# Editing a nanobody against a DUF3343 domain-containing protein

The target was a DUF3343 domain-containing protein from Aminobacteriaceae, and the sequence used may represent one domain of it.

Target sequence: MKDVRCIVTFEVTSMALLFERTCRKKGIPAKVVPVPRKLSSSCGLACEFPCGSADDVRALCIERKIDVESYHELEDDWT

The site comprised a helical stretch from Ala54 to Glu63, a loop from Lys65 to Val68, the strand residues Glu69 and Tyr71, and Glu11 from another loop. The binder was a 113-residue nanobody (VHH), whose three variable loops are called CDR1, CDR2 and CDR3.

Starting binder sequence: QVQLQESGGGLVQAGGSLRLSCAASGNISHIHAMGWYRQAPGKEREFVAAISFNNTTTYADSVKGRFTISRDNAKNTVYLQMNSLKPEDTAVYYCASDSVRYWGQGTQVTVSS

Predicted complex (target, then binder):
Amino acid sequence: MKDVRCIVTFEVTSMALLFERTCRKKGIPAKVVPVPRKLSSSCGLACEFPCGSADDVRALCIERKIDVESYHELEDDWT
Amino acid sequence: QVQLQESGGGLVQAGGSLRLSCAASGNISHIHAMGWYRQAPGKEREFVAAISFNNTTTYADSVKGRFTISRDNAKNTVYLQMNSLKPEDTAVYYCASDSVRYWGQGTQVTVSS
Repeated sequence: MKDVRCIVTFEVTSMALLFERTCRKKGIPAKVVPVPRKLSSSCGLACEFPCGSADDVRALCIERKIDVESYHELEDDWT
Repeated sequence: QVQLQESGGGLVQAGGSLRLSCAASGNISHIHAMGWYRQAPGKEREFVAAISFNNTTTYADSVKGRFTISRDNAKNTVYLQMNSLKPEDTAVYYCASDSVRYWGQGTQVTVSS
């Protein structure tokens, strides 16, 4: 069974930092990570967040004007 | 790409009501939330309302109790019911989704006193 990572990319670094800070204030343990090799990003940074929080994270980005580039679900390469 | 199309704006008297619609099309399978912003002339665009696909709603304080955001059953259309409209609600209203950044052209809402 493969684990799924939920990744969001950003055009600018400040949005990645804002996403992490905003999510953490709401109790969502998001973290800034390097953009996974399967993906590309304009700024080279992404955030990972719990996939169970995806709906809430997406609504939060709309509410707080966090300009997201794209969202991705990535499977790990090990089983 | 996702395309967003706003409709339902217009001219209305203070105290009146309007219902805005936003239809999403294109690659919509990864959309999990949609919402509305507005921008009055000379002001920054401001958040109005958002709804997640688990139906959690959030509103700006200035519209709570007057505006209601909802979704259709197909998850591709979001509505903003605006009641008790005030002249300060006059703005261009933009639809937003979690997968695109303000892709619509906006719909004008004008509230006369």

Residues were numbered sequentially along each chain, without an antibody numbering scheme. All structures and binding effects described here were predicted by a model, and none was measured experimentally.

## Design 1: G35D

The binder's Gly35, in CDR1, became aspartate. The starting design had no reliable placement on the target, so its residues had no assignable contacts. The predicted effect was negative. The variant also lacked a settled position, leaving no contacts to explain the result.

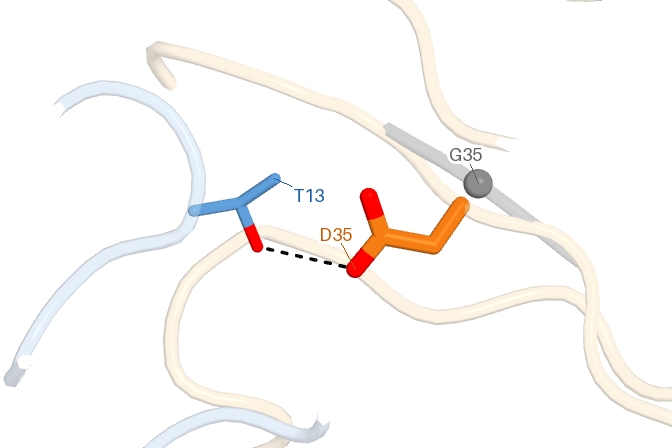
G35D near target Thr13, with the old binder laid onto the new pose, the old side chain in gray, the new one in orange and target residues in blue. Here and below, any dashes link polar atoms that lie close in one sampled model; the text follows the consensus of the predictions, so the two can differ.

## Design 2: A33T, R101H and Y102L

The starting binder received threonine at Ala33 in CDR1, with histidine and leucine at Arg101 and Tyr102 in CDR3. Together they had a negative predicted effect. No dependable interface emerged, and the three edits could not be judged separately.

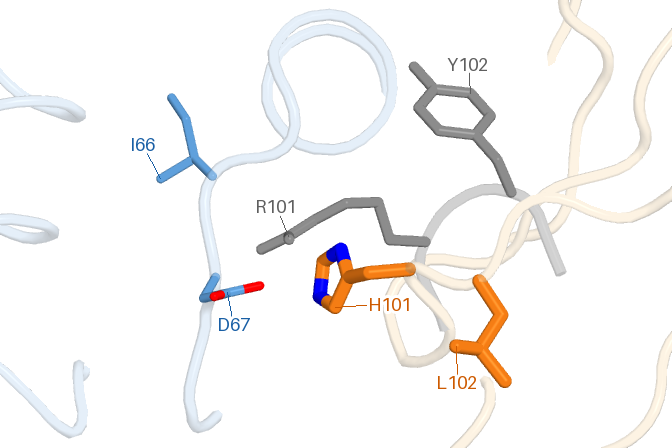
R101H and Y102L with target Ile66 and Asp67, the old binder overlaid on the new pose.

## Design 3: A33G

This edit removed the methyl group of binder Ala33, which had no known partner. The predicted effect was negative. Glycine may have made CDR1 more flexible, but the placement remained too uncertain to tell.

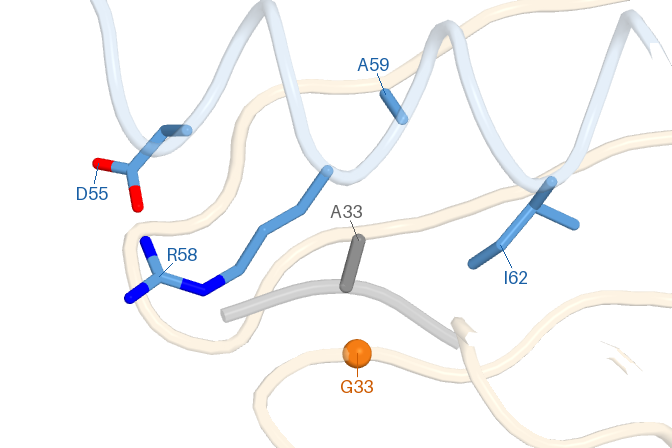
A33G with target Asp55, Arg58, Ala59 and Ile62.

## Design 4: A33D and S97H

Two small binder residues without established contacts grew: Ala33 became aspartate, and Ser97 in CDR3 became histidine. The pair's predicted effect was negative. The complex stayed poorly defined and offered no explanation.

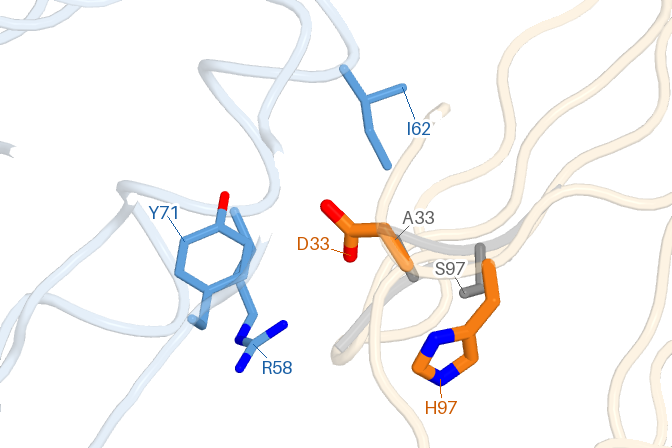
A33D and S97H with target Arg58, Ile62 and Tyr71, the old binder overlaid on the new pose.

## Design 5: A33I and T58I

Isoleucine replaced both Ala33 and the CDR2 residue Thr58 in the starting binder. This gave a negative predicted effect. The added hydrophobic surface did not produce a trustworthy binding position.

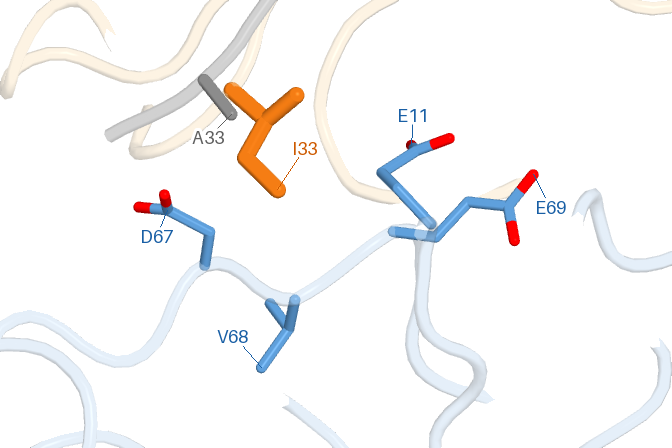
A33I with target Glu11, Asp67, Val68 and Glu69, the old binder overlaid on the new pose.

## Design 6: A33V and R101S

Binder Ala33 became valine, while Arg101 gave up its long, charged side chain for serine. Neither had a defined partner. The predicted effect was again negative, with no reliable contacts to show why.

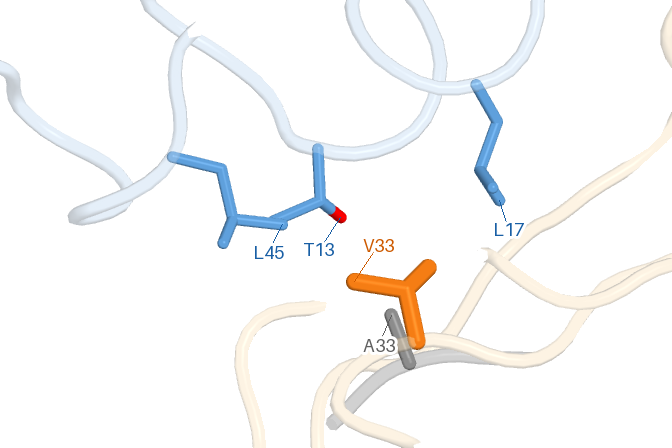
A33V with target Thr13, Leu17 and Leu45, the old binder overlaid on the new pose.

## Design 7: S97P

Proline replaced the starting binder's Ser97. The edit had a negative predicted effect. Proline restricts the backbone and removes a hydrogen-bond donor, which may have disturbed CDR3, although the uncertain structure could not confirm this.

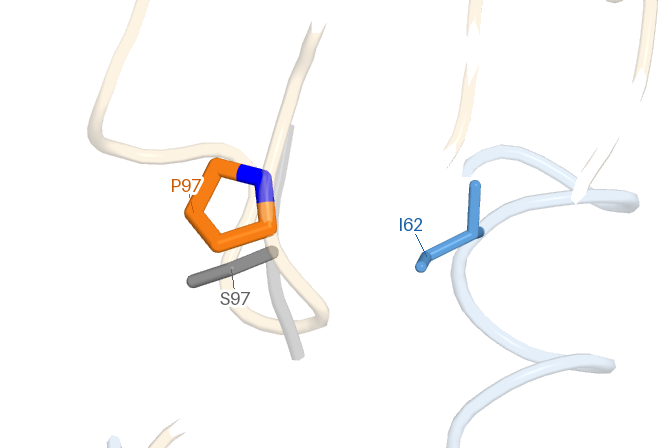
S97P with target Ile62.

## Design 8: G35Q

Binder Gly35, still without a known contact, became glutamine. The predicted effect was negative, so the starting binder remained the best design so far. No clear interface appeared. Since both aspartate and neutral glutamine fared worse, this position may have had little room for a side chain.

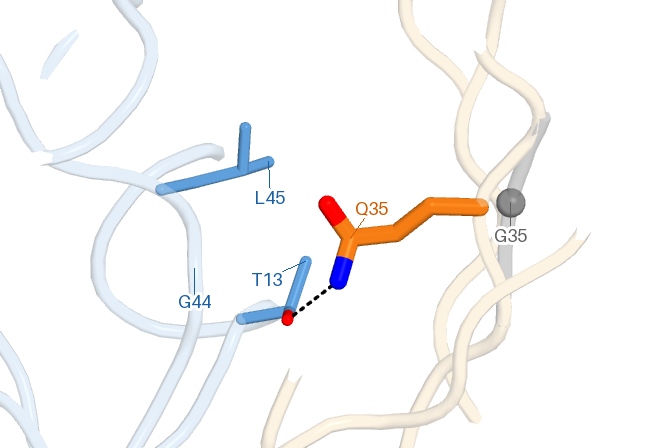
G35Q with target Thr13, Gly44 and Leu45, the old binder overlaid on the new pose.

## Design 9: S99T and V100L

The binder's CDR3 neighbors Ser99 and Val100, neither with defined contacts, each gained a carbon. The predicted effect was positive, and both edits were carried forward.

The binder now took up a credible position. Thr99 rested against target Val68 and Tyr71, and Leu100 against target Ile62 and Lys65. The extra nonpolar surface probably suited these residues, including the hydrocarbon stem of the lysine, though this design did not separate the two edits.

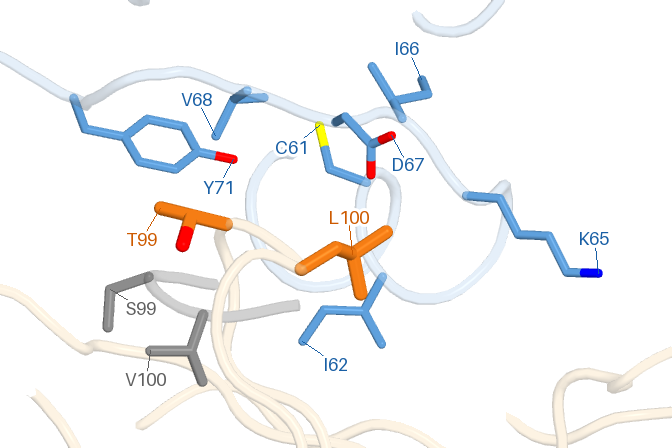
S99T and V100L with target residues including Ile62, Lys65, Val68 and Tyr71, the old binder overlaid on the new pose.

## Design 10: L100A

Binder Leu100, which lay against target Ile62 and Lys65, was shortened to alanine. Relative to Design 9, the predicted effect was negative. The placement became uncertain again, suggesting that leucine's reach helped anchor CDR3.

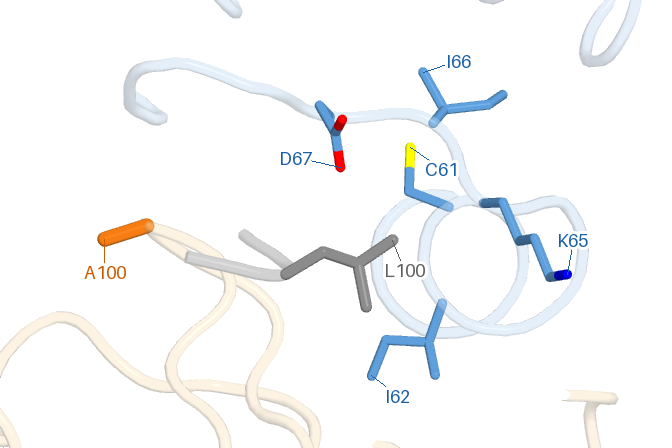
L100A laid onto the earlier pose, with target Cys61, Ile62, Lys65, Ile66 and Asp67.

## Design 11: T56S and T58D

In the binder's CDR2, Thr56 hydrogen-bonded to target Asp56, and Thr58 grazed target Ala59 and Glu63. Changing them to serine and aspartate had a strongly negative predicted effect. The defined interface was lost. Repulsion between the new aspartate and target Glu63 was a plausible cause, but T56S may also have contributed.

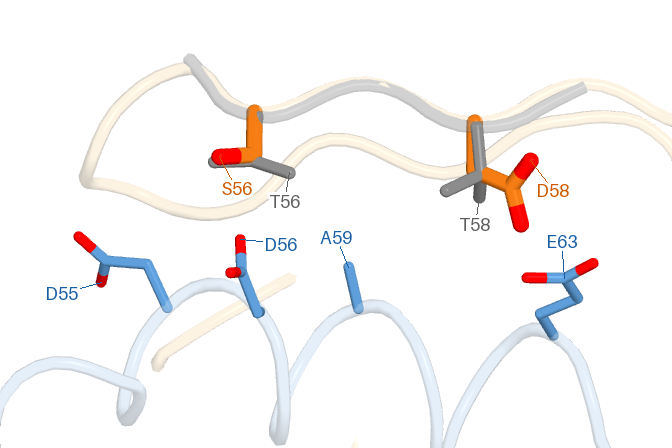
T56S and T58D laid onto the earlier pose, with target Asp55, Asp56, Ala59 and Glu63.

## Design 12: F53R, N54K and T99S

Two basic residues entered CDR2, and Thr99 reverted to serine. Binder Phe53 had no consistent partner, Asn54 touched and hydrogen-bonded to target Asp55, and Thr99 contacted target Val68 and Tyr71.

The combined predicted effect was negative, and the binder could no longer be placed reliably. Losing the asparagine's hydrogen bond or the threonine's methyl group may have outweighed any attraction to the target's aspartates.

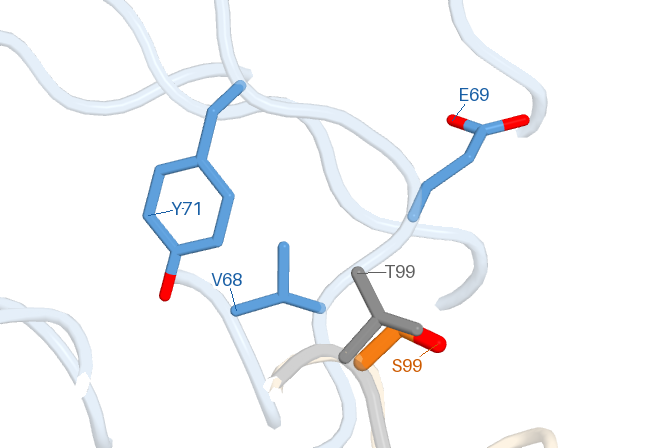
T99S with target Val68, Glu69 and Tyr71.

## Design 13: M34F and L100Y

Aromatic residues replaced binder Met34 in CDR1, which brushed target Ile62, and Leu100, which contacted target Ile62 and Lys65. The predicted effect was strongly negative, and no dependable placement remained. Alongside L100A, this suggested that position 100 suited a medium-sized aliphatic side chain, although Phe34 could instead have disrupted the nanobody's core.

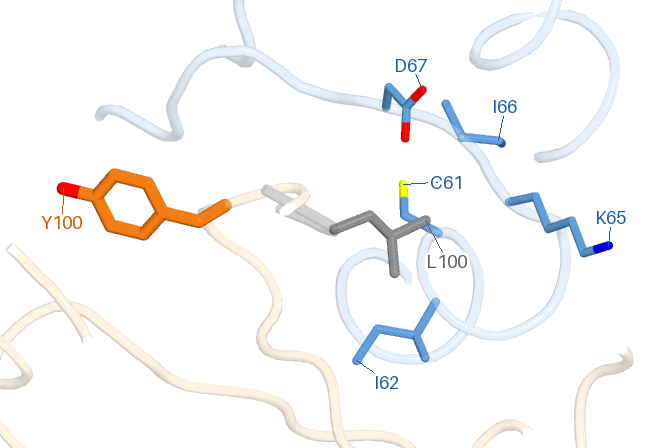
L100Y laid onto the earlier pose, with target Cys61, Ile62, Lys65, Ile66 and Asp67.

## Design 14: A50V, F53R and T56N

Three CDR2 edits were made to Design 9. Binder Ala50 had contacted target Ile62, Phe53 had lacked a steady partner, and Thr56 had hydrogen-bonded to target Asp56. The predicted effect was positive, making this the best design so far, with all three edits retained.

Val50 reached target Ala59 as well as Ile62. Arg53 lay against target Asp55 and formed a salt bridge with it, while Asn56 preserved the bond to target Asp56. Nearby, binder Ala33 gained contact with target Ala59, and binder Asn54 traded a hydrogen bond to target Asp55 for one to Asp56, though a backbone bond still linked it to Asp55. Fuller packing and complementary charge were both plausible reasons, but no edit was isolated.

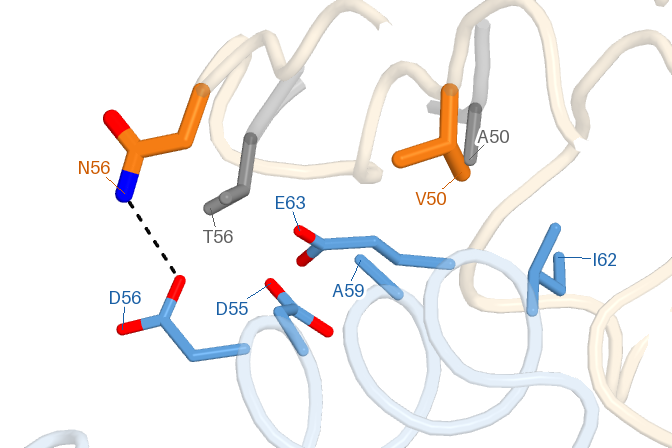
A50V and T56N with target Asp55, Asp56, Ala59, Ile62 and Glu63.

## Design 15: N54D, T58G and S97T

These edits changed binder Asn54, which bonded to target Asp55 and Asp56; Thr58, which rested on target Glu63; and Ser97, which skimmed target Ile62. A strongly negative predicted effect followed.

Asp54 still touched target Asp55, but lost the hydrogen bonds and brought two negative charges together. Gly58 had no stable contact, Thr97 still only skimmed Ile62, and binder Arg101 gained contact with target Glu69. Charge repulsion and lost CDR2 contacts were the likely costs, in unknown proportions.

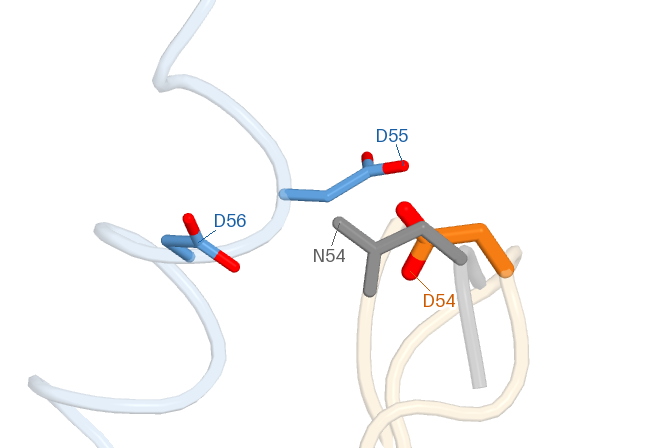
N54D with target Asp55 and Asp56.

## Design 16: A33L and S52N

Binder Ala33 sat against target Arg58 and Ala59, and Ser52 in CDR2 against target Asp55. When both were enlarged, the predicted effect was strongly negative. The binder lost its defined position, perhaps because one or both side chains crowded the target helix.

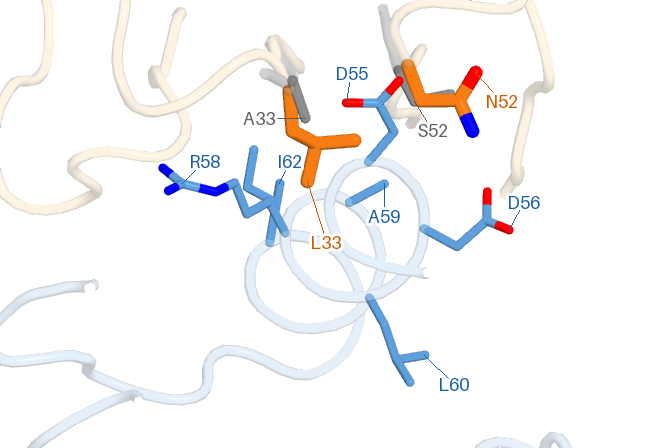
A33L and S52N laid onto the earlier pose, with target residues including Asp55, Arg58 and Ala59.

## Design 17: T99Y

Tyrosine replaced binder Thr99, which in Design 14 contacted target Tyr71. The predicted effect was negative by a wide margin.

The ring reached target Val8, Val57, Arg58, Cki61, Val68 and Tyr71. However, binder Ser52 and Asn54 lost their packing against target Asp55, and Asn54 lost its hydrogen bond to target Asp56. The bulky residue may have levered CDR2 away, gaining local contact at the expense of the wider interface.

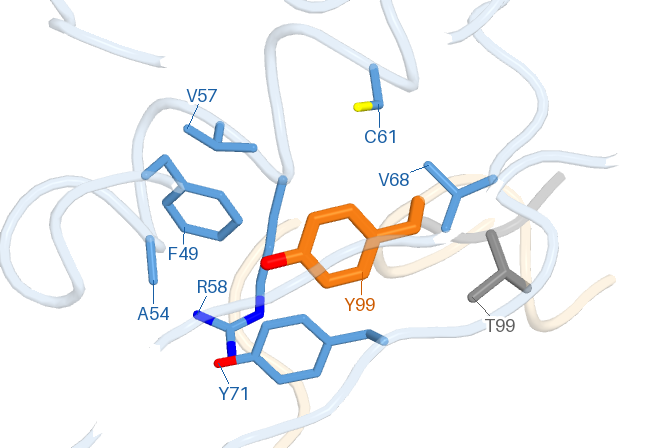
T99Y with target residues including Val57, Arg58, Cys61, Val68 and Tyr71.

## Design 18: S97A

This edit removed the hydroxyl from binder Ser97, which only lightly touched target Ile62. Its predicted effect relative to Design 14 was positive, and it was kept.

Ala97 made no consistent target contact, so contacts did not explain the gain. A small nonpolar residue may have supported the base of CDR3. That would fit the poorer designs containing proline, histidine or threonine here, although only proline was tested alone.

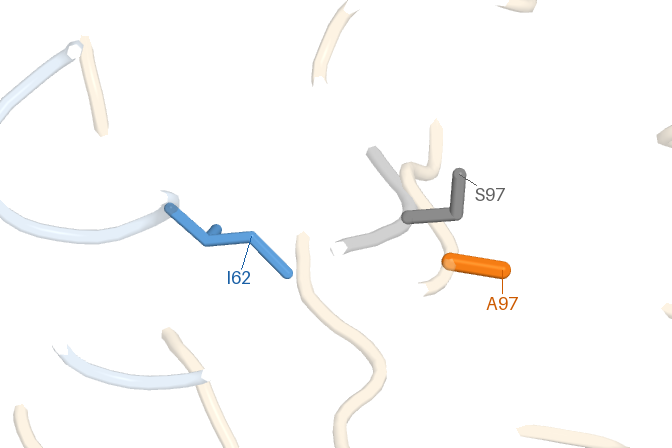
S97A with target Ile62.

## Design 19: G35F and D98I

Phenylalanine replaced binder Gly35, which grazed target Ile62, and isoleucine replaced Asp98 in CDR3, which lay against target Arg58. Compared with Design 18, the predicted effect was strongly negative. The placement became unreliable, possibly through crowding at position 35, loss of an acidic neighbor for the arginine, or both.

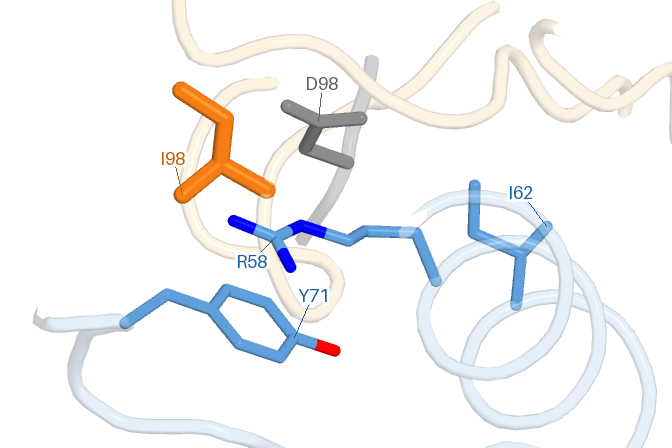
D98I laid onto the earlier pose, with target Arg58, Ile62 and Tyr71.

## The resulting binder: A50V, F53R, T56N, S97A, S99T and V100L

Design 18 was the best overall. Relative to the start, its edits had a strongly positive predicted effect, and its interface was modelled with confidence.

Final binder sequence: QVQLQESGGGLVQAGGSLRLSCAASGNISHIHAMGWYRQAPGKEREFVAVISRNNNTTYADSVKGRFTISRDNAKNTVYLQMNSLKPEDTAVYYCAADTLRYWGQGTQVTVSS

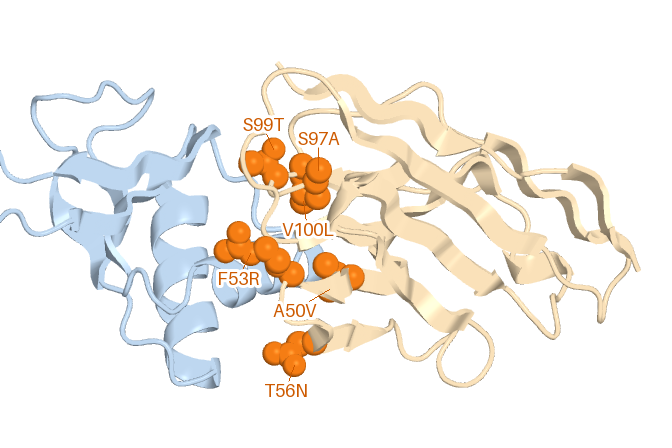
The whole final complex, with the target in pale blue, the binder in pale orange and side chains that differ from the start as orange spheres.

## What the predictions favored

The predictions favored hydrophobic packing around target Ile62, supplied by binder Val50, Leu100 and the framework residues Tyr37 and Phe47. They also favored a compact threonine at binder position 99, facing target Val68 and Tyr71, and alanine at position 97.

Opposite target Asp55 and Asp56, the preferred CDR2 combined positive charge at Arg53, neutral hydrogen-bonding groups at Asn54 and Asn56, and a small Ser52. Unchanged residues completed the modelled interface. Binder His32, Ala33 and Asp98 met target Arg58, binder Thr58 met target Glu63, and binder Arg45 made a backbone hydrogen bond to target Lys65. Binder Arg101 formed salt bridges with target Glu11 and Asp67.

Single edits argued against tyrosine at binder position 99 and alanine at 100 and, in the starting binder, against glycine at 33, aspartate or glutamine at 35, and proline at 97. Combined edits suggested, less firmly, avoiding acidic residues at 54 and 58 and extra bulk at 33, 34, 35, 52 and 100. Overall, the predictions favored modest gains in packing that kept both CDR2 and CDR3 seated on the target.